User: The target is a DUF86 domain-containing protein from Salinisphaera.

Target sequence: MTRRPETYIYDALQAANAIEAFVVGQGYADYQESALLRSAVERQFEIIGEALNRLRQLDVELFARVRGGRQAIGLRNILIHGYASVDDAIVWATLEQDLPLMQVDLETLIASNPSDQ

Starting nanobody, numbered sequentially along the chain: EVQLQASGGGFVQPGGSLRLSCAASGYTKRFAVMGWFRQAPGKEREFVSAIVTEGGGTTYYADSVKGRFTISRDNSKNTVYLQMNSLRAEDTATYYCAPAGLFAIFFGEVYSPYWGQGTQVTVSS

Advisor: All structures and effects on binding here are computational predictions, not measurements.

User: How does binding shift, if at all, with Tyr114Trp in the binder?

Advisor: It isn't predicted to shift. Tyr114, in CDR3, only grazes the target's Gln97, and the larger tryptophan does the same. Elsewhere, binder Val33 gains contact with target Ile90, and binder Phe107 with target Gly74, to no evident benefit. The starting design remains the template.

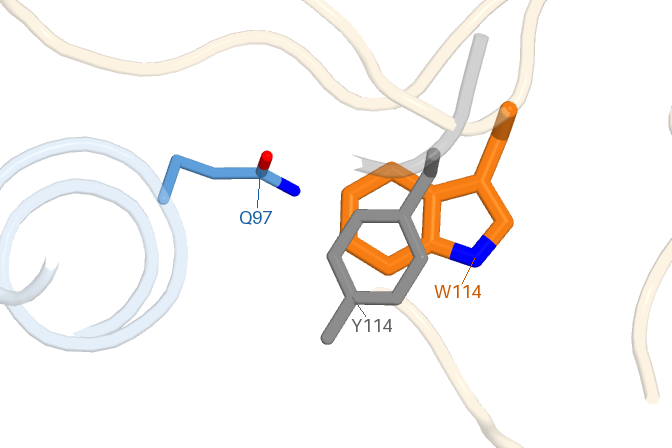
Tyr114Trp beside target Gln97, with the old side chain in gray, the new one in orange and the target's residues in blue. Each close-up shows one of several predicted models, with close polar atoms joined by dashes; some don't hold up in repeat predictions, and the text doesn't count them.

User: Is the Leu102Phe/Glu109Asp mutant predicted to bind more strongly?

Advisor: Yes, it is predicted to bind far more strongly. In CDR3, Leu102 rests against the target's Leu75, Ile90 and Thr94, with a backbone hydrogen bond to Thr94. Phenylalanine keeps all this and also reaches Gly74 and Ile78. The shorter Asp109 loses the salt bridge to target Arg70 but still touches and hydrogen-bonds to Gln71. Binder Val33 also picks up target Ile90.

A ring filling a hydrophobic patch more fully is a plausible explanation, though the replacements come together and neither can take sole credit. This mutant becomes the template.

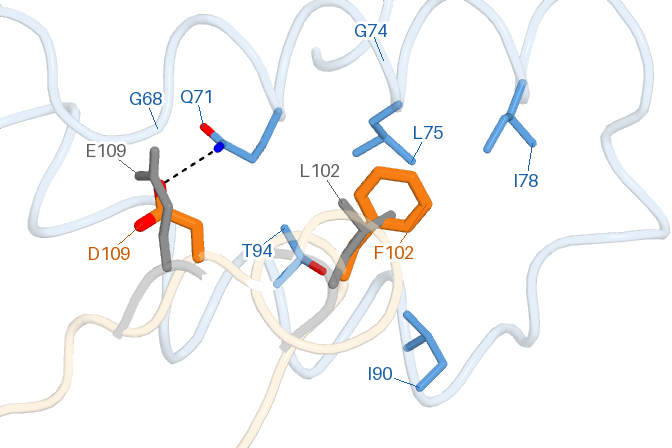
Leu102Phe/Glu109Asp among target residues including Gln71, Gly74, Leu75, Ile78, Ile90 and Thr94.

User: Assess whether Phe103Leu damages binding.

Advisor: It does; predicted binding suffers badly. Phe103, in CDR3, nestles among the target's Gly68, Gln71, Ala72, Thr94, Asp98 and Met102, and forms a backbone hydrogen bond to Asp98. The leucine mutant cannot be placed reliably on the target, so its contacts are unknown. The broad, flat ring may be an anchor, and the template keeps it.

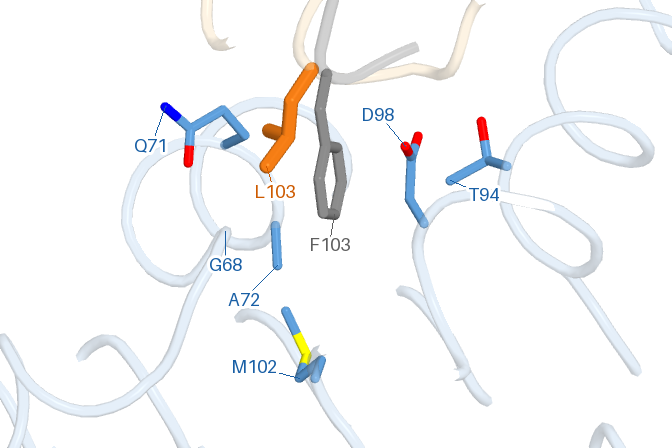
Phe103Leu laid onto the template's pose, with target Gly68, Gln71, Ala72, Thr94, Asp98 and Met102.

User: What's the verdict on Phe103Ile?

Advisor: Unfavourable, with much weaker binding expected. Of the target residues around the phenylalanine, isoleucine reaches only Gln71, and the backbone hydrogen bond to Asp98 is gone. Isoleucine is hydrophobic too, but its short, branched shape apparently cannot span the same surface. The template is unchanged.

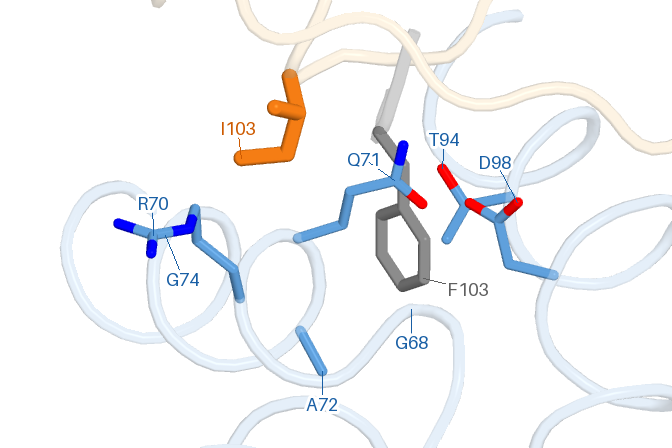
Phe103Ile with nearby target residues, including Gly68, Gln71, Ala72, Thr94 and Asp98.

User: Is the effect of Phe107Tyr on affinity positive, negative or null?

Advisor: Positive, as modelled. Phe107, in CDR3, lies against the target's Gln71 and Gly74, whereas tyrosine retains only Gln71. A hydroxyl may suit this fairly polar spot, but no new hydrogen bond appears, and the contacts don't explain the gain. Tyr107 joins the template.

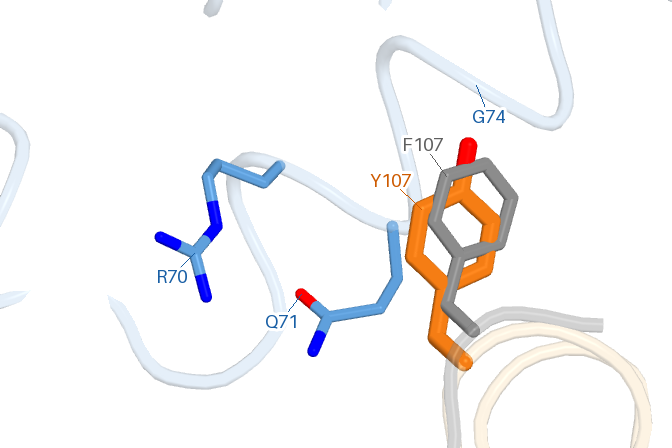
Phe107Tyr next to target Arg70, Gln71 and Gly74.

User: Which way, if any, does binding move with Ile105Ala?

Advisor: It moves sharply downward in the prediction. Ile105 in CDR3 only brushes the target's Ile90, and alanine has no lasting contact. So small a loss hardly accounts for the drop; perhaps the isoleucine supports the shape of the loop carrying Phe102 and Phe103. Ile105 stays.

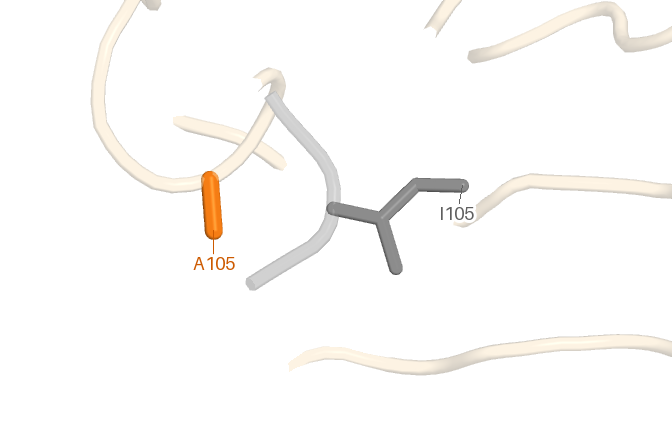
Ile105Ala, with the template laid onto the mutant's pose and no target residue near enough to draw.

User: Should Phe103Val/Phe106Gln bind the target more strongly?

Advisor: No, it is predicted to bind far more weakly. In the template's CDR3, Phe103 spans the target surface around Gly68, Thr94 and Met102, while Phe106 just skims target Ile90. The mutant has no trustworthy placement to compare. The earlier replacements at 103 make valine a likely culprit, but the glutamine's share cannot be separated out. Neither is kept.

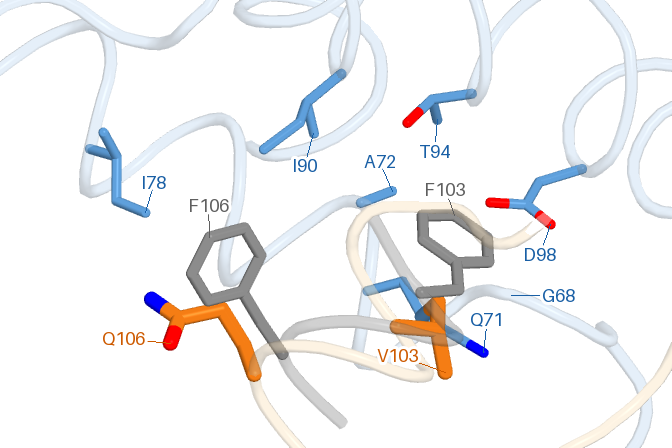
Phe103Val/Phe106Gln with target residues including Gly68, Gln71, Ile78, Ile90, Thr94 and Asp98.

User: Does Val33Ile/Tyr107Phe damage binding?

Advisor: It does; computed binding suffers greatly. In CDR1, Ile33 meets the same target residues as valine: Ala89, Ile90 and Ala93. Phe107 keeps target Gln71 and adds Arg70. Elsewhere, binder Ala32 gains target Trp92, but binder Phe103 loses target Ala72 and Thr94.

Reverting position 107 undoes an earlier gain, and the bulkier Ile33 may add to the cost by nudging Phe103 out of its seat. The template retains Val33 and Tyr107.

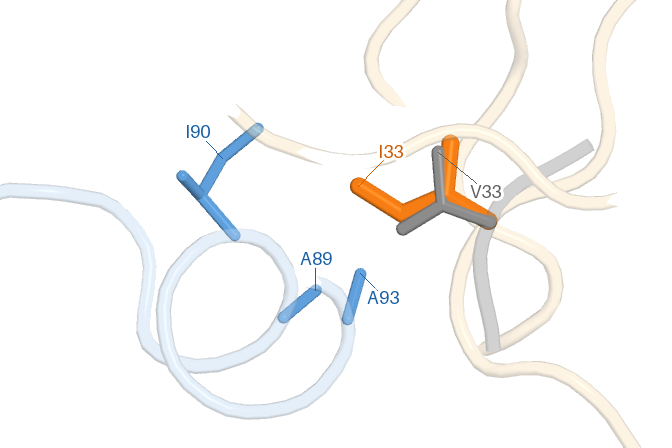
The Val33Ile replacement against target Ala89, Ile90 and Ala93.

User: What's the verdict on Glu54Ala?

Advisor: Neutral. Predicted binding is about the same. Glu54, in CDR2, leans on the target's Tyr28, while alanine makes no persistent contact, which suggests that this interaction contributes little. With nothing gained, the template keeps Glu54.

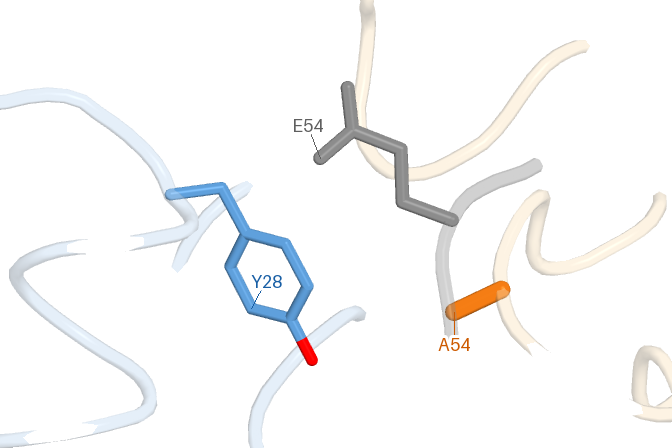
Glu54Ala beside target Tyr28.

User: With Tyr107 in the template, is the effect of Phe103Leu positive, negative or null?

Advisor: Strongly negative for predicted affinity. Leucine touches only the target's Gln71, giving up Gly68, Ala72, Thr94, Asp98 and Met102, along with the backbone hydrogen bond. This resembles the isoleucine mutant and supports the idea that the site needs the ring's reach. Phe103 stays.

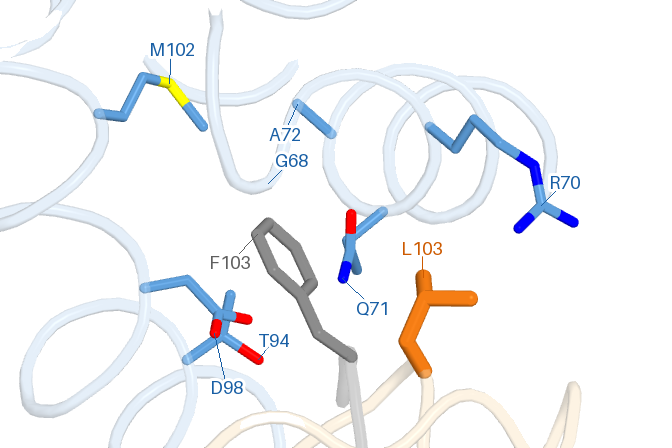
Phe103Leu amid target Gly68, Arg70, Gln71, Ala72, Thr94, Asp98 and Met102.

User: Can you tell me how binding shifts, if at all, with Ser112Arg?

Advisor: It is predicted to shift upward. Ser112, in CDR3, has only a glancing contact with the target's Gln97, and arginine an equally faint one with Leu101. The positive charge might complement the target's acidic Glu96 and Asp98, but arginine forms no salt bridge, so the contacts leave the gain unexplained. Arg112 enters the template.

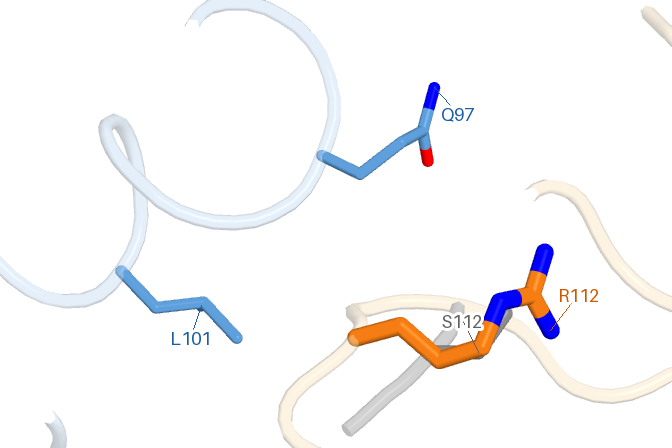
Ser112Arg near target Gln97 and Leu101.

User: Is Phe31Gly/Ala32Met predicted to bind more strongly?

Advisor: No, it is expected to bind more weakly. In CDR1, Phe31 lightly touches the target's Glu96 and Gln97, and glycine holds on to neither. Met32 sits against target Tyr28 and Ala89, just as alanine does. The salt bridge from binder Lys29 to target Glu96 also disappears. A flexible glycine or a bulky methionine could unsettle the loop, but this mutant cannot tell us which. Neither is carried forward.

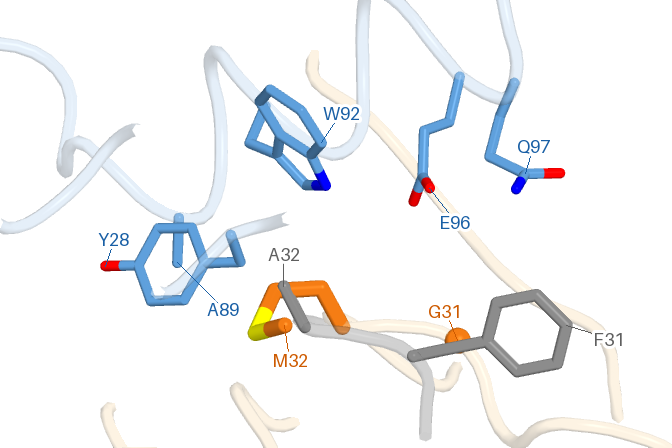
Phe31Gly/Ala32Met with target Tyr28, Ala89, Trp92, Glu96 and Gln97.

User: Assess whether Phe102Trp harms binding.

Advisor: It does; modelled binding weakens. In the current template, Phe102 contacts the target's Gly74, Leu75, Ile78, Val86, Ile90 and Thr94, with backbone hydrogen bonds to Thr94 and Asp98. Tryptophan preserves these, and also touches target Gln71 and hydrogen-bonds to its backbone. The contacts therefore don't explain the loss, although the larger ring may fit less comfortably. Phe102 remains.

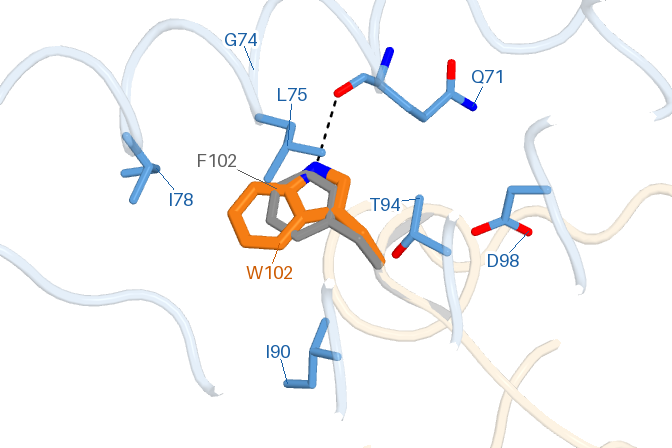
Phe102Trp among target Gln71, Gly74, Leu75, Ile78, Ile90, Thr94 and Asp98.

User: What's the verdict on Phe102Ser?

Advisor: Unfavourable, with weaker predicted binding. Serine keeps the backbone hydrogen bonds and adds a hydrogen bond to target Thr94, but all the ring's hydrophobic contact is lost. Binder Tyr107 gains a hydrogen bond to the backbone of target Gly74, while binder Phe103 loses target Met102. The new polar bonds apparently cannot make up for leaving the nonpolar patch uncovered. The template stands.

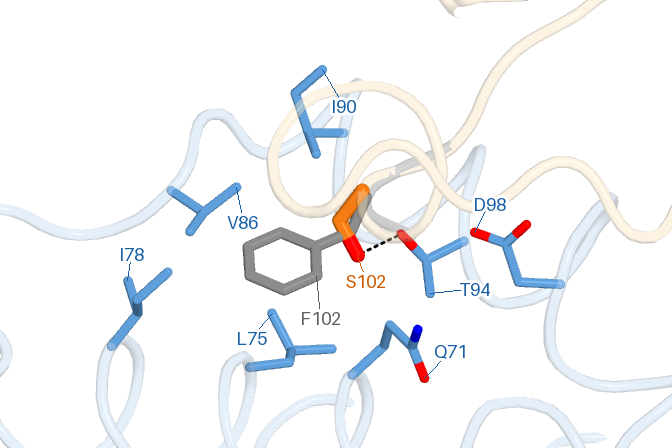
Phe102Ser with target Gln71, Leu75, Ile78, Val86, Ile90, Thr94 and Asp98.

User: Now that the template has Arg112, is Phe103Leu positive, negative or null for affinity?

Advisor: Negative, by a wide predicted margin. Here leucine reaches the target's Gly68, Gln71 and Asp98, but loses Ala72, Thr94, Met102 and the backbone hydrogen bond. Its neighbour Phe102 also loses target Val86 and its own backbone bond to Asp98, so the disturbance seems to spread along the loop. A new salt bridge between binder Asp109 and target Arg70 doesn't rescue the mutant, and it is set aside.

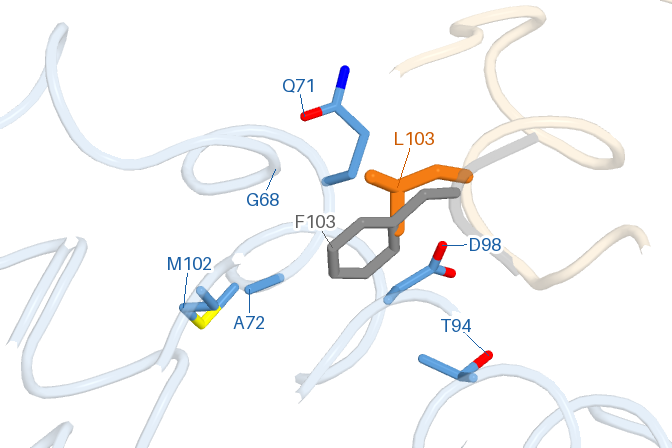
Phe103Leu facing target Gly68, Gln71, Ala72, Thr94, Asp98 and Met102.

User: How does binding shift, if at all, with Phe103Asn?

Advisor: It shifts downward in the prediction. Asparagine retains the target's Gln71 and Asp98, including the backbone hydrogen bond, but not Gly68, Ala72, Thr94 or Met102. Binder Phe102 loses target Val86, and binder Asp109 no longer rests against target Gln71.

The drop is milder than with leucine or isoleucine, so hydrophobicity alone is unlikely to be what matters; keeping the backbone bond may soften the loss of the ring. The template keeps Phe103.

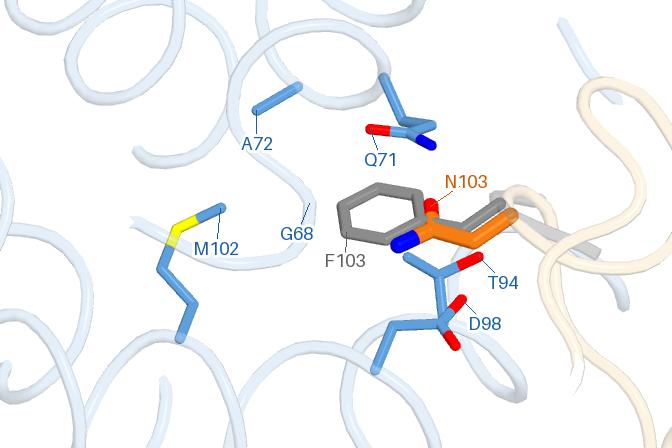
Phe103Asn surrounded by target Gly68, Gln71, Ala72, Thr94, Asp98 and Met102.

User: Which design comes out best overall?

Advisor: The one carrying Leu102Phe/Phe107Tyr/Glu109Asp/Ser112Arg. It is predicted to bind far better than the starting nanobody, and its interface is modelled with confidence.

Final sequence: EVQLQASGGGFVQPGGSLRLSCAASGYTKRFAVMGWFRQAPGKEREFVSAIVTEGGGTTYYADSVKGRFTISRDNSKNTVYLQMNSLRAEDTATYYCAPAGFFAIFYGDVYRPYWGQGTQVTVSS

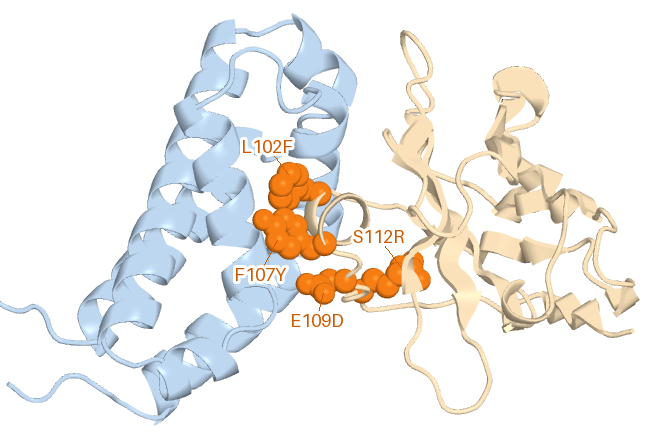
The whole final complex, with the target in pale blue, the binder in pale orange and the side chains that differ from the start as orange spheres.

User: What does this target want from a binder?

Advisor: The predictions favour adjacent phenylalanines in CDR3, held by backbone hydrogen bonds to the target's Thr94 and Asp98. Phe102 covers the hydrophobic patch of target Leu75, Ile78, Val86 and Ile90, where both the larger tryptophan and the small, polar serine fare worse. Phe103 bridges from target Gly68 and Ala72 to Thr94 and Met102, and no replacement tried there matches it.

Around that core, they favour tyrosine over phenylalanine at binder position 107, arginine over serine at 112, and isoleucine over alanine at 105, although direct contacts explain these preferences poorly. Binder Asp109 supplies a hydrogen bond to target Gln71, and a salt bridge to Arg70 appears dispensable. In CDR1, the best design keeps the compact Ala32 and Val33 against the target surface around Ala89, with binder Lys29 paired to target Glu96. Binder positions 54 and 114 tolerate the replacements tried.

Above all, the predictions argue against trading the Phe103 ring for an aliphatic side chain or trimming Ile105. Extra bulk at binder positions 32 and 33 also looks risky, though that evidence comes only from double mutants.